# Designing a nanobody against a DsrE/DsrF-like protein

The target is a DsrE/DsrF-like family protein from Succinivibrionaceae.

Target sequence: MILIVISSSPVIDNLYEQGIETALNLADAEIDVSVLIEGEFLNCVEANPQCTGAKKLGQCKLYEVSVYSQSKVDLPFVKAIDTANLQQQASKIVVF

Starting nanobody, numbered sequentially: EVQLVESGGGLVQAGGSLRLSCVASGITISDDQLAWYRQPPGNERDWVATIDGDRTGYADSVKGRFTVSRDNAKNTLYLQMNSLEPEDTATYYCWDFDYNIWGQGTLVTVSS

Predicted complex (target, then binder):
Amino acid sequence: MILIVISSSPVIDNLYEQGIETALNLADAEIDVSVLIEGEFLNCVEANPQCTGAKKLGQCKLYEVSVYSQSKVDLPFVKAIDTANLQQQASKIVVF
Amino acid sequence: EVQLVESGGGLVQAGGSLRLSCVASGITISDDQLAWYRQPPGNERDWVATIDGDRTGYADSVKGRFTVSRDNAKNTLYLQMNSLEPEDTATYYCWDFDYNIWGQGTLVTVSS
């Protein structure tokens, strides 16, 4: 499984968007991919669950891409988990 | 006042079909990301289907059996459920991402 980590601030640049698009393109190619949100991206989602960055993240469900975080957010499609186990399962980790 | 109201639930035999409706009032849902979730008795709320624009996504357990759609003229989200199984028994909720609102749910019971 390839793990795409989204950690950059969605307010400063569009790197989060490139990371999400990468995950969607991999899923569209039938590659096993998951998304983990953390860092400044997670902070922004926690502050405003309906921000544009969170709406882009919601597109993962359209491609059946699982979305994870280390903490619970007010978005029903984000699953809070112990992220250490997830990171250990990844064959590649790409951070955005 | 903004609200979502689900309807169309009921008792159905395995192999049967139901169509759920989610009518929105106080908002226009035509550009919103919308979803169906379900809560089986005694369990957590599980994702069923999402629609955003013309794109749709489905949980593996319902793929090929359920179809989500939207009628913008009626401001209504639909879930067509075919080939129903007892494990589809749940309260079904619609959710609007853009407003972060849930309906109150409609109960679907599938008997064997």

All structures and outcomes here come from comparing computed models, not from measurements.

## CDR2 beside the target's helix

Round 1. Is p.Arg55Lys, in the binder's CDR2 loop, an improvement over the starting design?

Prediction: Yes, an improvement. Like arginine, lysine rests against target Leu62 and hydrogen-bonds to target Tyr63. Elsewhere, the backbone of binder Tyr58 gains a hydrogen bond to target Glu64, and binder Asp98 now packs against target Lys55. The slimmer side chain may let the binder settle more closely. This becomes the working design.

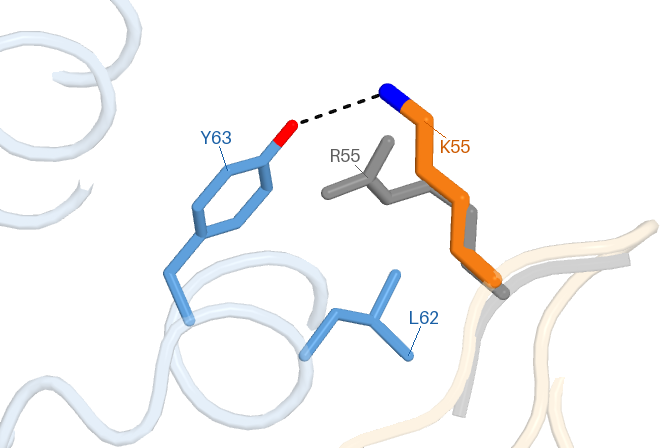
The p.Arg55Lys site, with the old side chain gray, the new one orange, and target Leu62 and Tyr63 blue. Dashes in these pictures mark polar contacts in a single prediction; the text goes by what most predictions agree on, which may be fewer bonds.

## The CDR3 loop

Round 2. Does p.Phe97Tyr tend to improve or spoil binding?

Prediction: It tends to spoil it. Binder Phe97 nestles among target Gln50, Ala54, Lys55, Leu75 and Phe77, and its backbone hydrogen-bonds to that glutamine. The tyrosine variant cannot be placed reliably. Its added hydroxyl may be costly to bury in this largely nonpolar pocket.

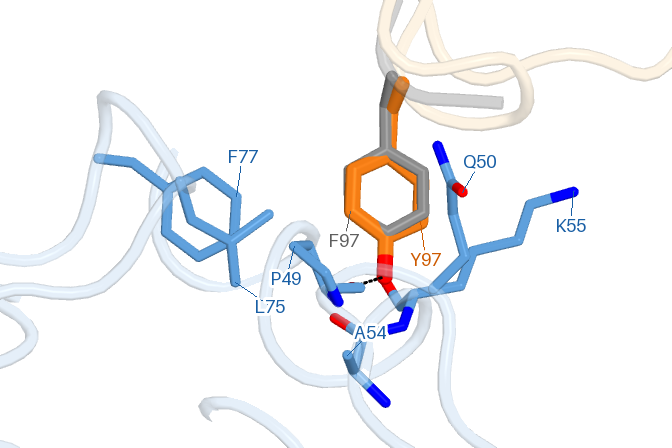
The p.Phe97Tyr site among target Gln50, Ala54, Lys55, Leu75 and Phe77.

Round 3. Does p.Asn100Val compromise binding?

Prediction: Yes, severely. Binder Asn100 lies against target Gln50 and hydrogen-bonds to target Asp74. Valine's branched, nonpolar side chain cannot make that bond, which may help explain why no convincing complex emerges.

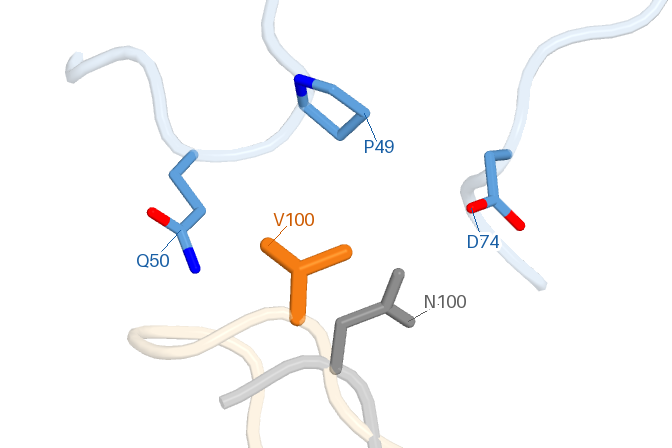
The p.Asn100Val site beside target Pro49, Gln50 and Asp74.

Round 4. Would p.Phe97Val strengthen the binder's grip?

Prediction: No, it greatly weakens it. The ring that reaches target Leu75 and Phe77 is gone, and the binder's position becomes uncertain. Taken with tyrosine, this suggests a pocket suited to a large side chain without a polar tip.

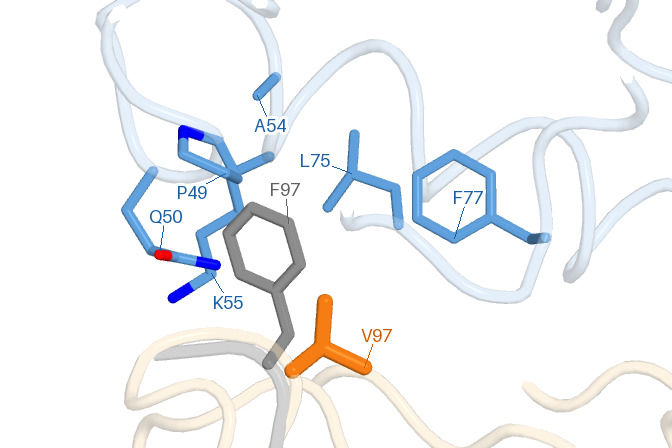
The p.Phe97Val variant overlaid on the earlier pose, with target Gln50, Ala54, Lys55, Leu75 and Phe77.

## CDR1 and CDR2

Round 5. Is p.Thr50Asp, in CDR2, worth pursuing?

Prediction: No, it binds much worse. Binder Thr50 sits against target Lys61 and Leu62, while the aspartate variant has no dependable placement. A nearby lysine does not guarantee a salt bridge, and burying a charge beside leucine probably costs more than it returns.

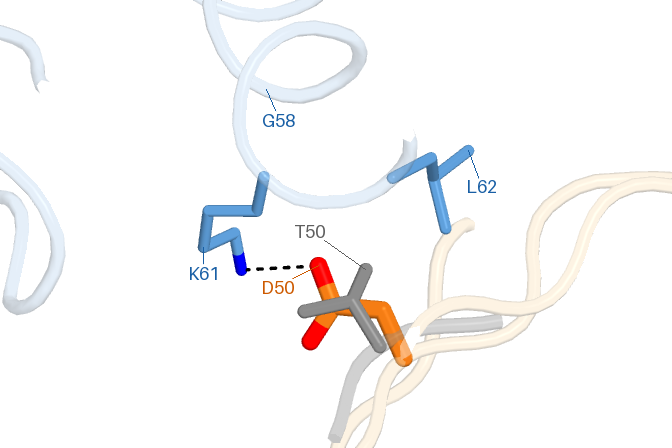
The p.Thr50Asp site facing target Gly58, Lys61 and Leu62.

Round 6. Is p.Thr28Asp, in CDR1, an improvement over the working design?

Prediction: No, it is on par. Neither residue makes a lasting contact with the target, so the new charge presumably faces solvent. The working design keeps Thr28.

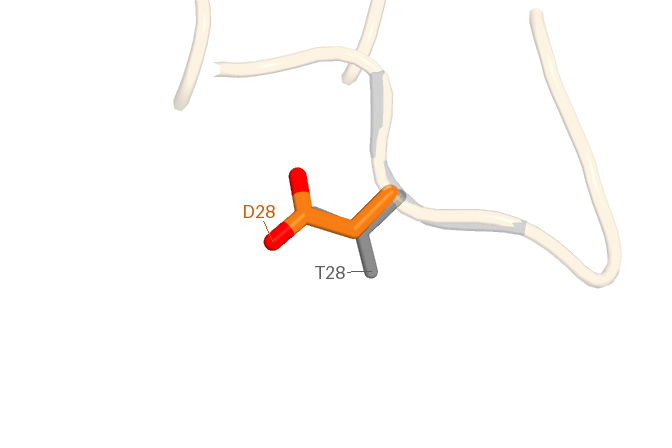
The p.Thr28Asp site, with no target residue close enough to draw.

Round 7. Does p.Thr50Tyr tend to help or harm binding?

Prediction: It harms it badly. Threonine's fit against target Lys61 and Leu62 gives way to an unresolved arrangement. The aromatic ring is probably too bulky so close to the target's helix.

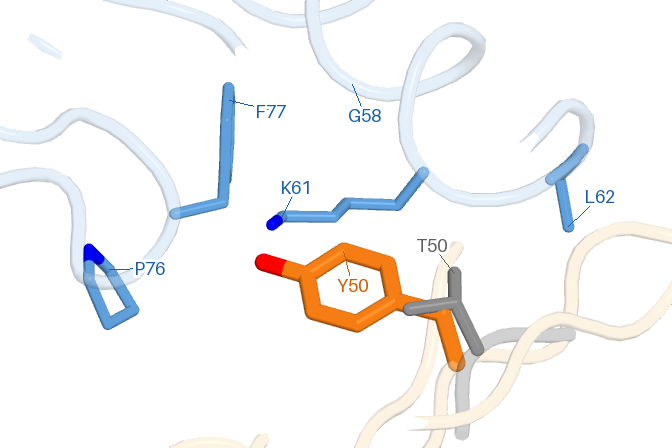
The p.Thr50Tyr site with target Gly58, Lys61, Leu62, Pro76 and Phe77.

Round 8. Is binding compromised by p.Ile51Thr, in CDR2?

Prediction: No, it is strengthened. Both residues only graze target Leu62. Binder Thr50 stops packing on that leucine, and target Lys55 loses its hydrogen bond to the backbone of binder Asp31 and its packing with binder Asp98. These contacts do not explain the gain. Thr51 joins the working design.

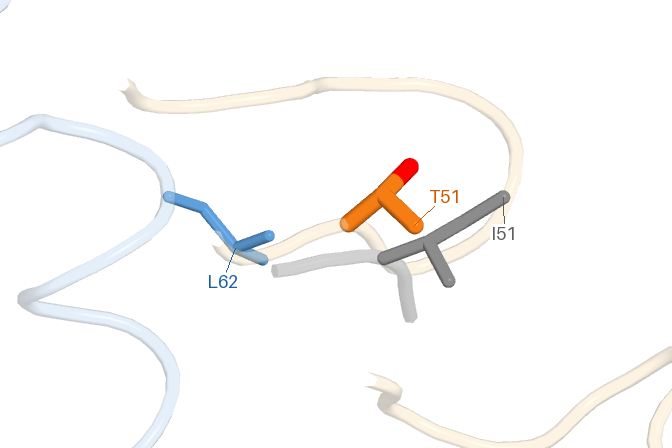
The p.Ile51Thr site near target Leu62.

Round 9. Would p.Asp52Ile, also in CDR2, tighten the binder's hold?

Prediction: Yes, it strengthens binding. Aspartate leans on target Leu62, and isoleucine reaches target Gln59 as well. Hydrocarbon is likely a better neighbor for leucine than a charged group. The gain comes although binder Lys55 stops packing on target Tyr63 and binder Tyr58 loses its backbone hydrogen bond to target Glu64. Ile52 is carried forward.

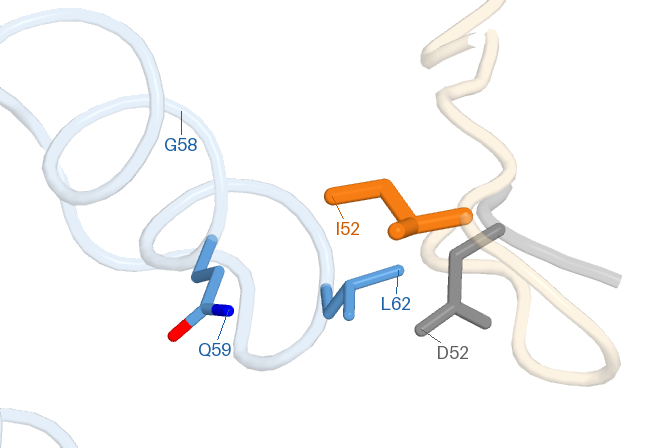
The p.Asp52Ile site beside target Gly58, Gln59 and Leu62.

## The center and rim of the interface

Round 10. Is p.Gln33Met, in CDR1, worth taking further?

Prediction: No, it binds far worse. Binder Gln33 lies over target Gly58, where the absence of a side chain allows a close approach to the helix. With methionine, the binder docks differently and this position meets target Val94 instead. The glutamine's polar amide may help favor the original arrangement.

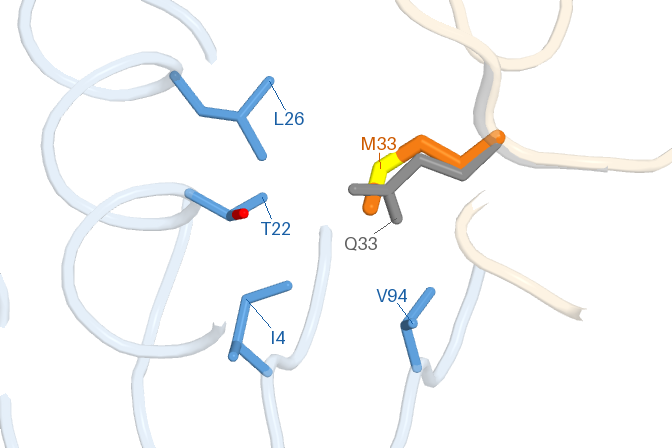
The p.Gln33Met site, with the earlier binder overlaid on the variant's pose near target Ile4, Thr22, Leu26 and Val94.

Round 11. Does p.Tyr58Phe, in CDR2, improve on the working design?

Prediction: No, the two are about level. Either residue only brushes target Glu64, so the hydroxyl appears to contribute little. Binder Tyr58 stays.

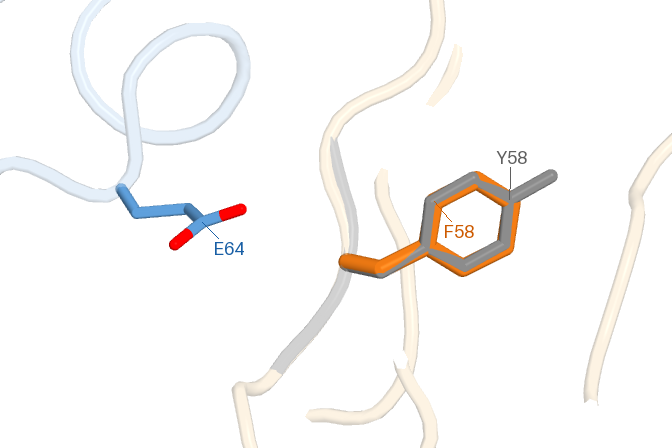
The p.Tyr58Phe site near target Glu64.

Round 12. Does p.Gln33Leu tend to improve or spoil binding?

Prediction: It spoils it by a wide margin. Whereas glutamine rests on target Gly58, leucine leaves the binder without a trustworthy position. A branched, nonpolar side chain may fit this spot poorly.

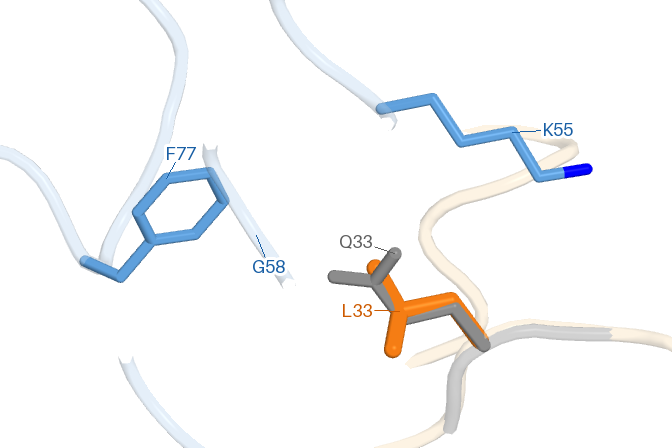
The p.Gln33Leu variant overlaid on the earlier pose, with target Lys55, Gly58 and Phe77.

Round 13. Does p.Trp95Leu, in CDR3, compromise binding?

Prediction: Yes, drastically. Binder Trp95 spreads across Leu75, Pro76 and Phe77 in a target loop. The variant finds no reliable fit, probably because leucine covers much less of this hydrophobic patch than the broad indole ring does.

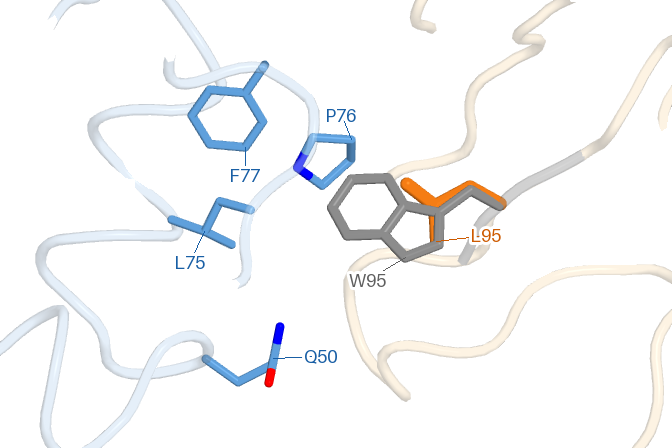
The p.Trp95Leu variant overlaid on the earlier pose, with target Gln50, Leu75, Pro76 and Phe77.

Round 14. Would p.Gln33Pro strengthen the grip on the target?

Prediction: No, it weakens it sharply. The binder shifts, and this position trades target Gly58 for target Lys92 and Val94. Proline constrains the backbone, but it also lacks the side-chain amide, as methionine and leucine do, and that shared loss may matter more.

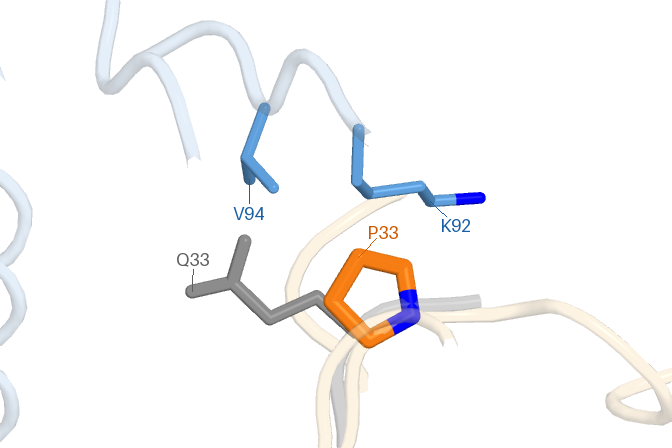
The p.Gln33Pro site, with the earlier binder overlaid on the variant's pose near target Lys92 and Val94.

Round 15. Is p.Tyr58Ser worth pursuing?

Prediction: Not for binding, which is essentially unchanged. Serine, like tyrosine, hardly meets target Glu64, while binder Gln33 picks up a contact with target Lys55. Even the ring seems dispensable here, but the working design keeps tyrosine.

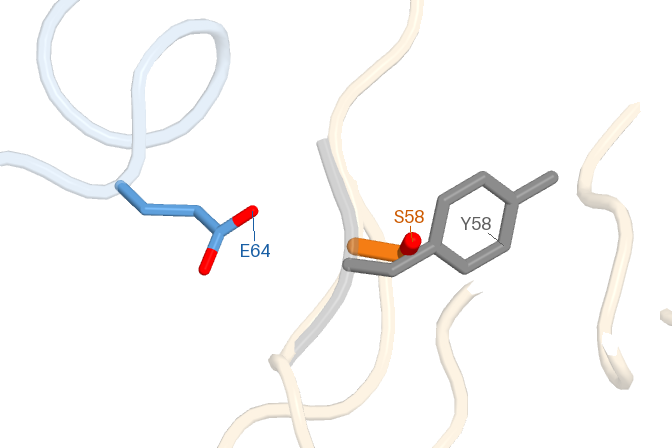
The p.Tyr58Ser site near target Glu64.

Round 16. With binder Thr51 and Ile52 now in place, is p.Thr50Tyr an improvement?

Prediction: No, it is a large step backward. Binder Thr50 now packs only against target Lys61, yet tyrosine again yields no credible docking. The neighboring mutations apparently make no room for its ring.

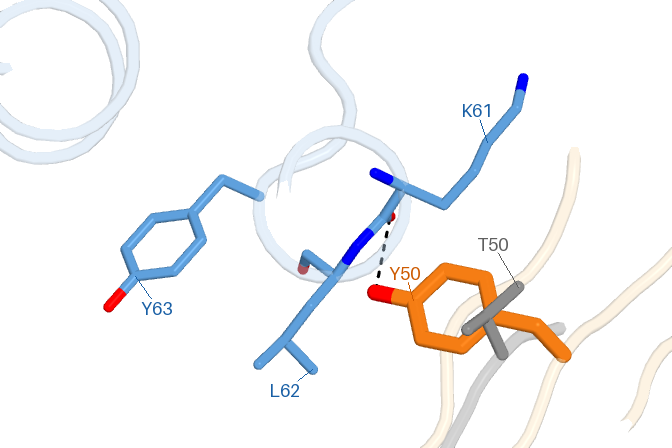
The p.Thr50Tyr site beside target Lys61, Leu62 and Tyr63.

## The whole interface

The best design combines p.Arg55Lys, p.Ile51Thr and p.Asp52Ile. It is predicted to bind far better than the starting nanobody, though its modelled interface is only moderately confident.

Final sequence: EVQLVESGGGLVQAGGSLRLSCVASGITISDDQLAWYRQPPGNERDWVATTIGDKTGYADSVKGRFTVSRDNAKNTLYLQMNSLEPEDTATYYCWDFDYNIWGQGTLVTVSS

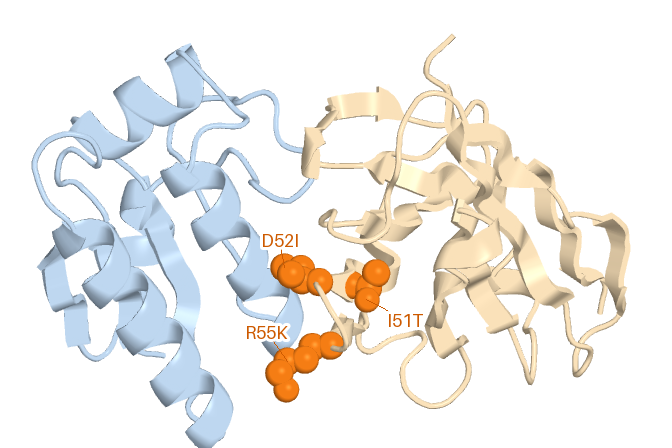
The final complex, with the target pale blue, the binder pale orange, and side chains that differ from the start as orange spheres.

The predictions favor a binder that covers the target's Leu75–Phe77 loop with aromatic rings. Binder Trp95 and Phe97 appear central, supported by framework Tyr37 and Trp102, which touch target Pro76 but are untested. Polar amides are preferred at binder Gln33, over target Gly58, and at binder Asn100, beside target Gln50, although the final model lacks the hydrogen bond to target Asp74.

Along the target's helix, the models favor small, neutral Thr50 against target Lys61, hydrophobic Ile52 against target Gln59 and Leu62, and lysine over arginine at binder position 55. Binder Thr51 helps for reasons that remain unclear. Salt bridges join binder Asp98 to target Lys55 and binder Lys63 to target Glu64, but no round tests their value.

Binder positions 28 and 58 tolerate the mutations tried without predicted benefit. The predictions advise against shrinking the rings at binder positions 95 and 97, adding a hydroxyl at 97, placing negative charge or bulk at 50, and exchanging the amides at 33 and 100 for nonpolar side chains.